# Editing a minibinder against a Streptomyces BsuPI domain protein

Our target is the intracellular proteinase inhibitor BsuPI domain-containing protein from Streptomyces.

Target sequence: MKLSLRSVRNNYSPGQTPAFELTARNTSKSDCEIDLGPKRAVLTITPAEGDDAYWSSDDCVEGAGSLRYRVAAGSGITYTVKWDRGPSAPECGTPPAGSAKAGTYLVEAKAAGFEKVRTSFVLKSD

Starting binder: GVEEEIEEFYEMFPDFPRDVMEELTEAMRSMAKTRSRKAIDSLIEKYKGKNKEAADFLRVFLRRNQ

This is the structural model for those sequences.
């Protein structure tokens, strides 16, 4: 299994919802199973001028946090994560007020058994 | 690869001056070839007070290629 991460747009105007495609491809000759849920394939979004994640997909999950897919040999599956530009805090804590400012961001996906995958995107100002 | 990241860079910042775009992409290719971040670090220092978007992109480029 090989994991990849893509931002649906390289830049987003203020009215556009940022979205990220997490793709798992089965490069083996056997069917396999993968979990792309927000607790298992954790996405983080970090602004260029910061070291700490602004938002993390595992901070406040609705439901079980797991989305299992069976992927046929030589095939792939894509799961899309939408982000409302809001910050998050662990265990559904109270995050800071406000929403993400215009600027350049790093998005990273981390899942057990895979190398981290990263890409970047821009939030535009008016 | 680095050429895909360069294409993404052009799409992120279509209005950058051409000389800035060429300078940044040359440094990105150099890092991909040599595995040295020295050229990238130098350009971050050059642009951090002059073109914040260029400096920020290079900071993110380093982090996405760690």
């Amino acid at each position: 299994m090989k994991l990849s991460l893509r931002s649906v747009r390289n830049n987003y105007s203020p009215g556009q919802t940022p979205a990220f495609e997490l793709t798992a491809r089965n490069t083996s000759k056997s069917d396999c199973e993968i979990d792309l849920g927000p607790k298992r394939a954790v996405l983080t979004i970090t602004p260029a001028e910061g070291d700490d994640a602004y938002w993390s997909s595992d901070d406040c999950v609705e439901g079980a946090g797991s989305l299992r897919y069976r992927v046929a040999a030589g095939s792939g599956i894509t799961y899309t994560v939408k982000w409302d530009r809001g910050p998050s805090a662990p265990e559904c804590g109270t995050p800071p007020a406000g929403s993400a400012k215009a600027g350049t961001y790093l998005v990273e996906a981390k899942a057990a058994g895979f190398e981290k995958v990263r890409t970047s995107f821009v939030l535009k100002s008016d | 690869g680095v050429e895909e990241e360069i294409e993404e860079f052009y799409e992120m910042f279509p209005d950058f001056p051409r000389d800035v775009m060429e300078e940044l992409t040359e440094a990105m290719r150099s890092m991909a070839k040599t595995r040295s971040r020295k050229a990238i670090d130098s350009l971050i220092e050059k642009y951090k007070g002059k073109n914040k978007e260029a400096a920020d992109f290079l900071r993110v480029f380093l982090r996405r290629n760690q």

Every structure and every effect on binding here comes from prediction, so take them as presumably sensible guesses rather than measurements.

## Asp56Ile and Arg63Asp

We begin on the binder's fourth helix, with Asp56Ile and Arg63Asp. Asp56 rests against target Ala48, near the similarly charged Glu49. Arg63 hydrogen-bonds to the target's backbone at Pro47, Ala48 and Gly50, and also contacts Leu106 and Arg118.

Predicted binding is much weaker than for the starting design, which remains the current lead. The candidate cannot be placed reliably on the target. A short, negative aspartate is probably a poor partner for backbone carbonyls, though either edit could be responsible.

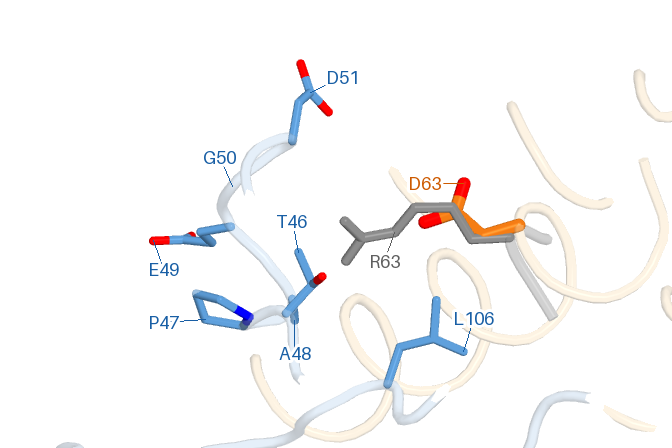
Arg63Asp is laid onto the earlier pose beside target Pro47, Ala48 and Gly50, with the old side chain gray, the new one orange and target residues blue. In every panel, a dashed line is a polar contact in that particular model; the text goes by what most predictions agree on, which may be fewer bonds.

## Arg63Tyr and Arg64His

Next come Arg63Tyr and Arg64His. While binder Arg63 holds that target loop, its neighbor Arg64 lies against target Thr119 and hydrogen-bonds to Ser120.

This candidate is predicted to bind far more weakly, and its position is uncertain. Rigid rings may be unable to reach where the flexible arginines do.

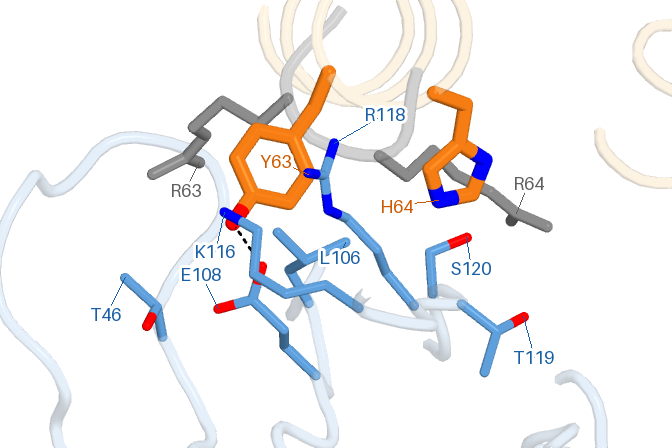
Arg63Tyr and Arg64His appear with target Leu106, Arg118, Thr119 and Ser120.

## Asp41Glu and Arg63Lys

Now consider two edits that preserve charge. Asp41Glu changes a third-helix residue with no lasting target contact, and Arg63Lys replaces the arginine that holds the target loop.

Predicted binding is stronger, and both edits enter the current lead. Lys63 keeps the hydrogen bonds to the loop and the contact with target Leu106, but loses the backbone bond to Arg118. Binder Arg59 now settles against target Ala48 and Glu49, and binder Arg64 against target Leu106. Perhaps lysine's smaller positive tip lets the helix sit closer, although we cannot separate the two edits.

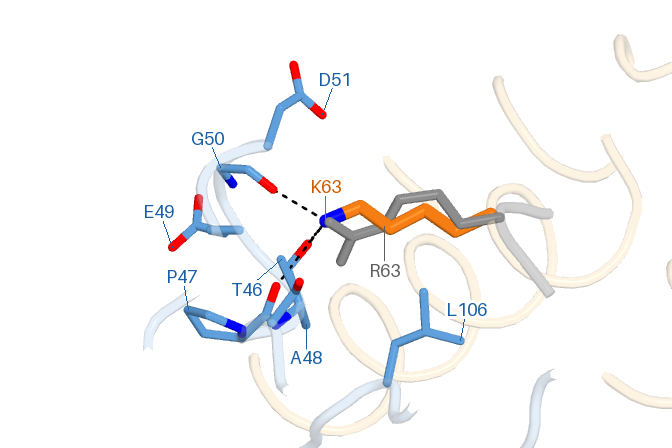
Arg63Lys is shown with target Pro47, Ala48, Gly50 and Leu106.

## Glu8Ser and Lys63Glu

Glu8Ser shortens a first-helix residue that only grazes target Thr119, while Lys63Glu reverses the charge facing the target loop.

The result is much weaker predicted binding, with no trustworthy placement. The likelier cause is Glu63, which cannot donate lysine's hydrogen bonds and would bring negative charge toward target Glu49 and Asp51.

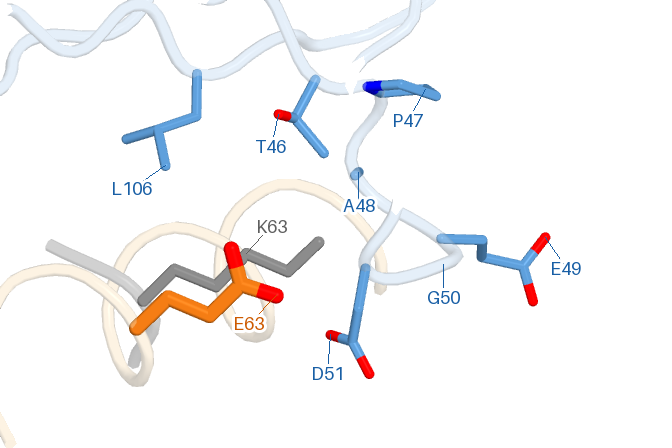
Lys63Glu is overlaid on the earlier pose near target Pro47 through Asp51.

## Met12Glu and Lys50Arg

This candidate combines Met12Glu and Lys50Arg. Met12, on the binder's first helix, nestles among target Asn10, Ser120, Phe121 and Val122. Binder Lys50 sits in a loop without a regular target partner.

The pair is predicted to bind much more weakly. We have no dependable complex to inspect, but putting a charge against a partly hydrophobic patch is probably costly.

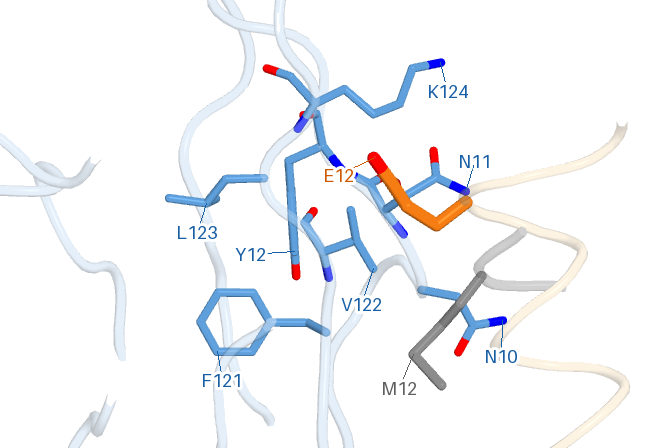
Met12Glu is superimposed on the earlier pose beside target Asn10, Phe121 and Val122.

## Arg59Lys

Here is a single edit, Arg59Lys. This fourth-helix arginine leans on target Ala48 and Glu49 and forms a salt bridge with the latter.

Predicted binding is weaker, and the binder's placement becomes unclear. Positive charge alone seems insufficient here, so arginine's reach or its broad, flat tip may matter.

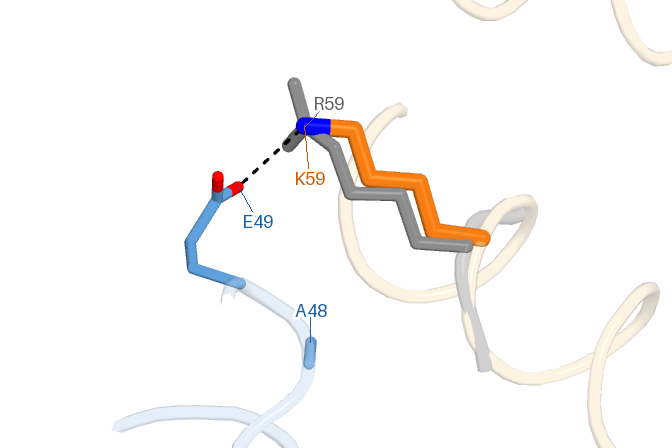
Arg59Lys appears beside target Ala48 and Glu49.

## Phe13Asn and Val60His

Phe13Asn changes a binder loop residue that touches target Val122. Val60His changes a fourth-helix residue seated against target Ala48, Thr104 and Leu106.

Together they make predicted binding far weaker, and no convincing arrangement emerges. Both replace hydrophobic side chains with more polar ones, which plausibly disrupts packing against the target's strands.

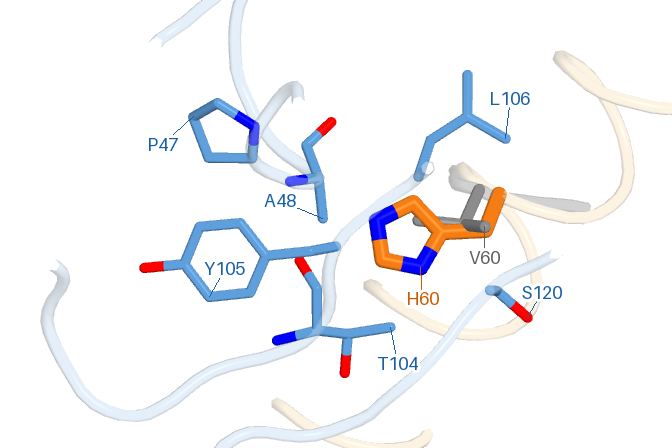
Val60His is laid onto the earlier pose among target Ala48, Thr104 and Leu106.

## Pro14Ala and Asn51Ser

We turn to Pro14Ala and Asn51Ser, in the binder's loops. Neither original residue keeps in contact with the target.

The candidate is predicted to bind more weakly, with an uncertain position. Contacts do not explain this, though proline's rigidity might help position binder Met12 and Phe13.

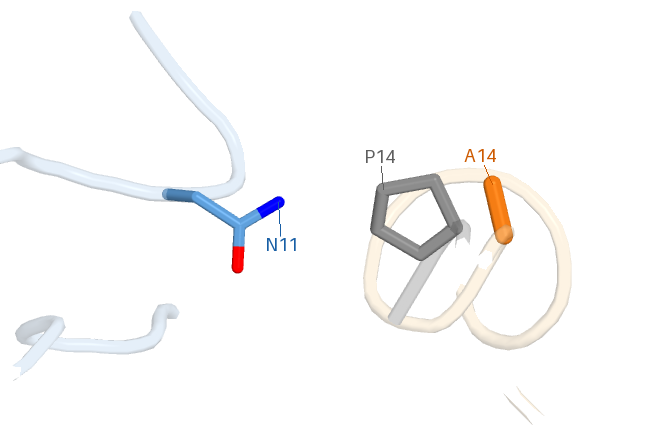
Pro14Ala is shown with target Asn11.

## Pro14Ala and Val60Leu

The loop edit Pro14Ala returns, now with Val60Leu, which lengthens the side chain facing target Ala48, Thr104 and Leu106.

This time predicted binding is much weaker, again without a reliable complex. The larger drop suggests that leucine fits poorly where valine sits, but the comparison does not isolate it.

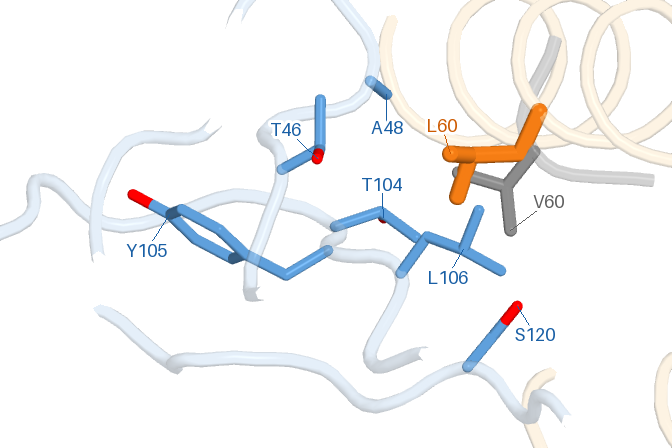
Val60Leu appears among target Ala48, Thr104, Tyr105 and Leu106.

## Met12Arg and Val60Leu

Now Val60Leu accompanies Met12Arg, which replaces the methionine lying across target Asn10 and Ser120 through Val122.

This combination is predicted to bind far more weakly, and its contacts cannot be trusted. Candidates with either charge at binder position 12 have now fared badly, consistent with a nonpolar preference, although each carries another edit.

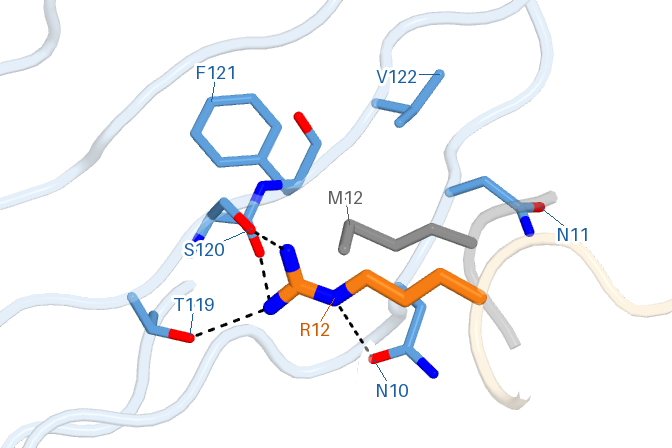
Met12Arg is drawn with target Asn10, Ser120, Phe121 and Val122.

## Lys52Asn and Asp56Ile

Lys52Asn and Asp56Ile remove opposite charges from the fourth helix. Lys52 forms a salt bridge with target Glu49, while Asp56 touches target Ala48 and sits near that same glutamate.

Predicted binding comes out much weaker, with no settled placement. Any relief from repulsion is apparently outweighed, perhaps by the lost salt bridge or by isoleucine's fit beside a polar loop.

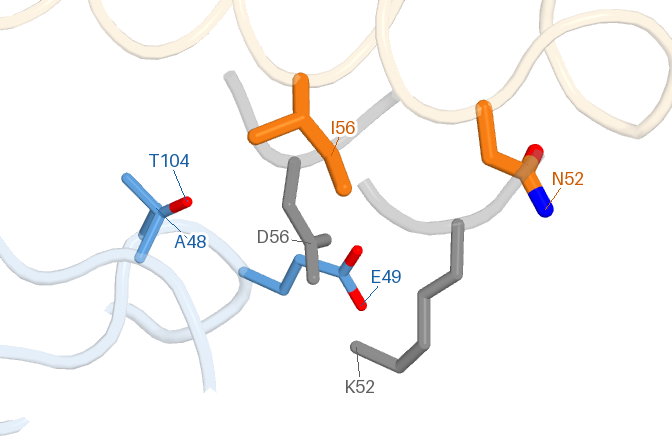
Lys52Asn and Asp56Ile appear with target Ala48, Glu49 and Thr104.

## Lys52Asn and Val60Leu

Pairing Lys52Asn with Val60Leu changes both a partner of target Glu49 and the valine beside target Thr104 and Leu106.

Compared with the current lead, this candidate is predicted to bind much more weakly. Its position is unresolved, and lost attraction, crowding or both could be the reason.

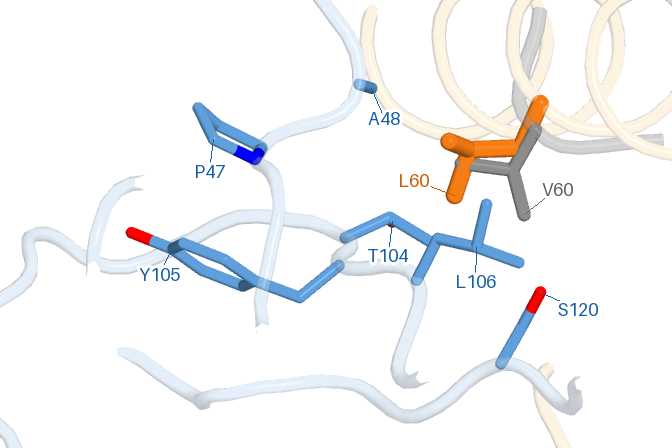
Val60Leu is shown near target Pro47, Ala48, Thr104 and Leu106.

## Arg64Met

Arg64Met comes alone. In the current lead, Arg64 contacts target Leu106 and Thr119, hydrogen-bonds to Ser120, and makes a backbone hydrogen bond with Arg118.

Predicted binding is essentially unchanged, and the current lead keeps arginine. Methionine loses the bond to target Ser120 but preserves the other contacts, suggesting that a long, flexible side chain matters more here than charge.

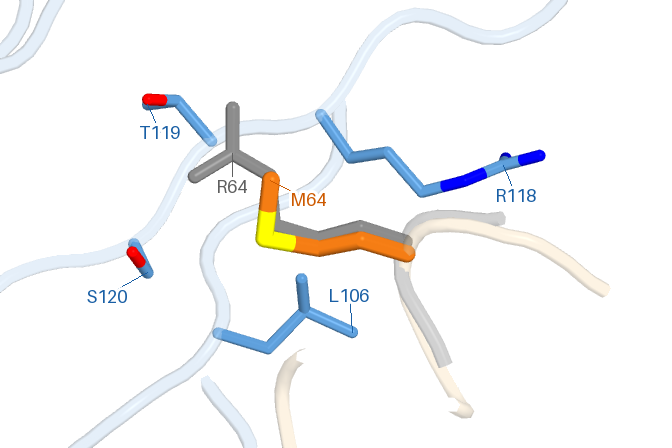
Arg64Met appears with target Leu106, Arg118, Thr119 and Ser120.

## Met31Phe

Met31Phe puts an aromatic ring on the binder's second helix, where the methionine has no persistent target contact.

The candidate is predicted to bind more tightly and becomes the current lead. Phe31 does not engage the target either. Elsewhere, binder Val60 gains contact with target Tyr105, and binder Lys52 loses its salt bridge to target Glu49. The effect is presumably indirect, perhaps through packing among the binder's helices.

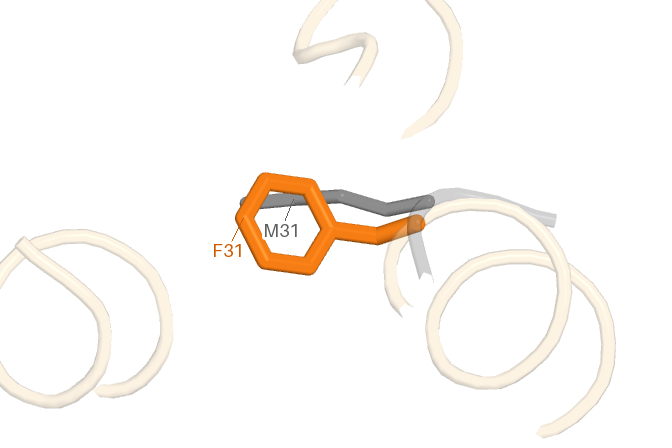
Met31Phe is shown with no target residue close enough to draw.

## Tyr10Lys and Phe13Tyr

Tyr10Lys changes a first-helix residue that lacks a steady target partner. Phe13Tyr adds a hydroxyl to the ring resting on target Val122.

Predicted binding is much stronger, and the current lead takes both edits. Tyr13 still touches target Val122 and now hydrogen-bonds to target Thr104, while binder Lys10 stays off the interface. Binder Glu8 gains a hydrogen bond to target Thr119, and binder Met12 and Lys63 recover contacts with target Phe121 and Pro47, respectively. Binder Met12 loses a backbone bond to target Asn11, and binder Val60 loses touch with target Tyr105 and Leu106.

Adding a hydrogen bond while keeping the ring is an appealing explanation, but Tyr10Lys may contribute too.

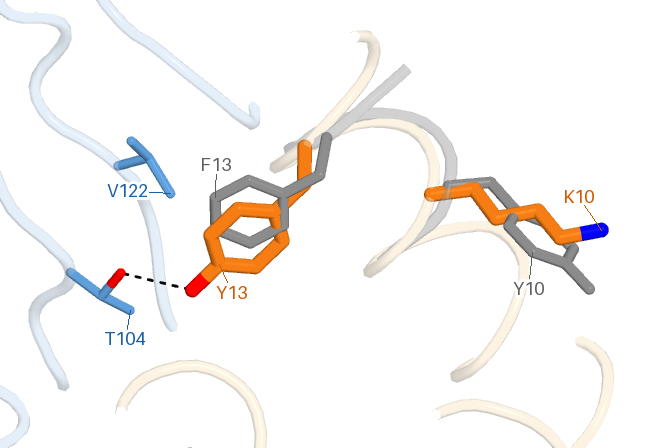
Phe13Tyr and Tyr10Lys appear with target Thr104 and Val122.

## Glu11Thr

Glu11Thr shortens a first-helix residue that touches and hydrogen-bonds to target Asn10, and also makes a backbone hydrogen bond with target Asn11.

With threonine, predicted binding is weaker. The packing and the backbone bond survive, but the hydrogen bond to target Asn10 disappears, probably because threonine cannot reach.

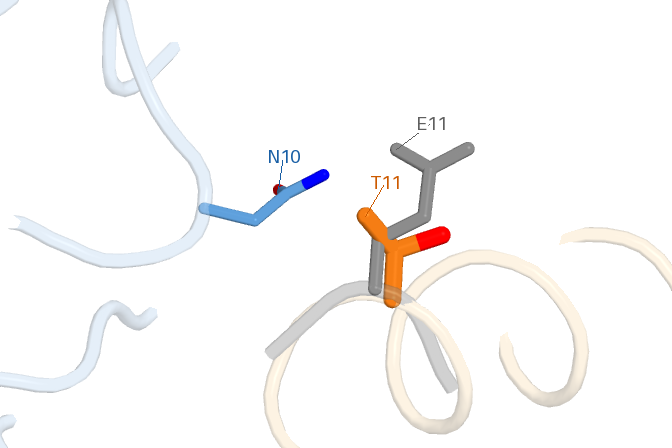
Glu11Thr is drawn beside target Asn10.

## Asp15Arg

Asp15Arg reverses a charge in the loop after the binder's first helix. The aspartate makes no consistent contact with the target.

This candidate is predicted to bind much more weakly. Arginine finds no target partner either, so contacts offer no explanation. A change in loop shape or overall charge is possible.

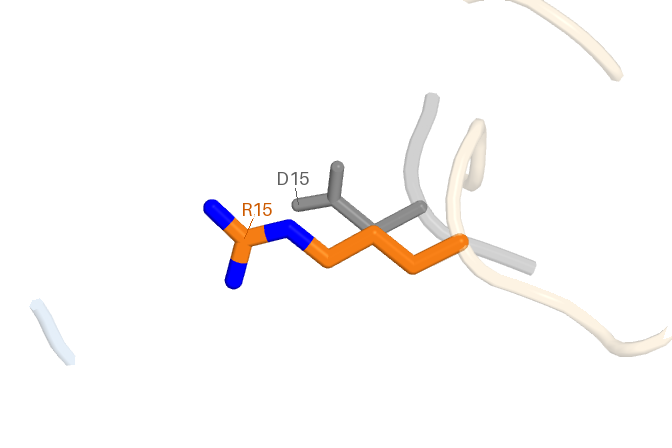
Asp15Arg is shown with no target residue within drawing distance.

## Thr34Ser and Val60Leu

Thr34Ser trims a second-helix residue outside the interface, and Val60Leu enlarges the valine now resting against target Ala48 and Thr104.

Predicted binding is far weaker, with no reliable placement, so the current lead stands. Every candidate carrying Val60Leu shows a large drop, whatever its companion edit, which points to limited room at this position.

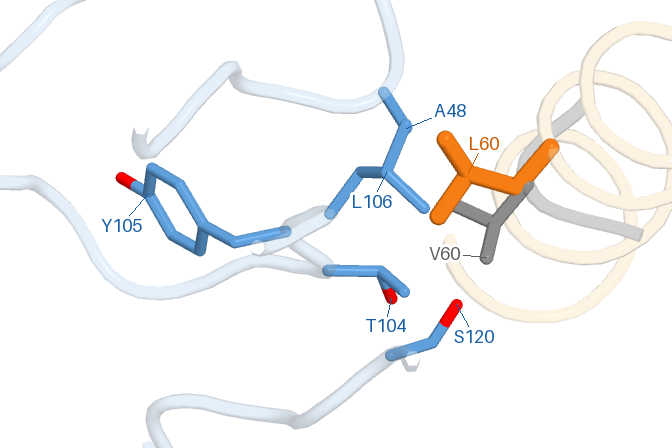
Val60Leu appears with target Ala48, Thr104, Tyr105 and Leu106.

## Tyr10Lys, Phe13Tyr, Met31Phe, Asp41Glu and Arg63Lys together

The best design of the series carries these five edits. It has a confidently modelled interface and is predicted to bind much more tightly than the start.

Final binder: GVEEEIEEFKEMYPDFPRDVMEELTEAMRSFAKTRSRKAIESLIEKYKGKNKEAADFLRVFLKRNQ

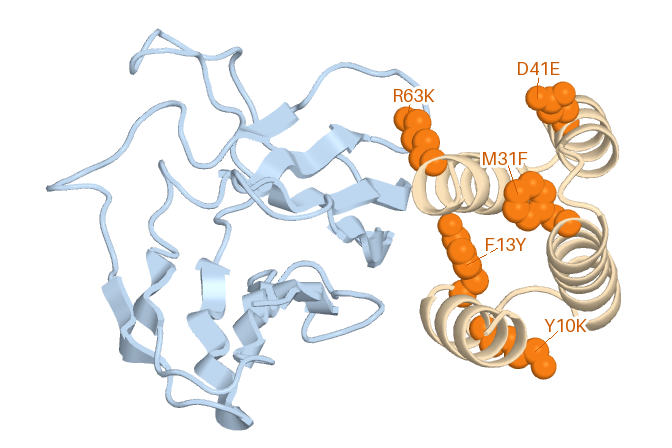
The whole final complex shows the target in pale blue and the binder in pale orange, with side chains that differ from the start as orange spheres.

So what does this target want? Along the binder's fourth helix, the predictions favor a flexible, positive hydrogen-bond donor at position 63, lysine in our best design, facing the target backbone at Pro47, Ala48 and Gly50. They also favor arginine at binder position 59 for target Glu49, a compact valine at 60, and a long side chain at 64, where methionine serves about as well as arginine.

On the binder's first helix and the following loop, they favor glutamate at 11 to reach target Asn10, nonpolar methionine at 12, and tyrosine at 13 to span target Thr104 and Val122. Binder Glu8 adds a hydrogen bond to target Thr119. Away from the interface, binder Phe31 and Asp15 are preferred.

The predictions argue against an acidic or aromatic residue at binder position 63, a charge at 12, more bulk at 60, isoleucine at 56 and alanine in place of Pro14. Those warnings come from paired edits, so treat them as patterns whose individual causes remain uncertain.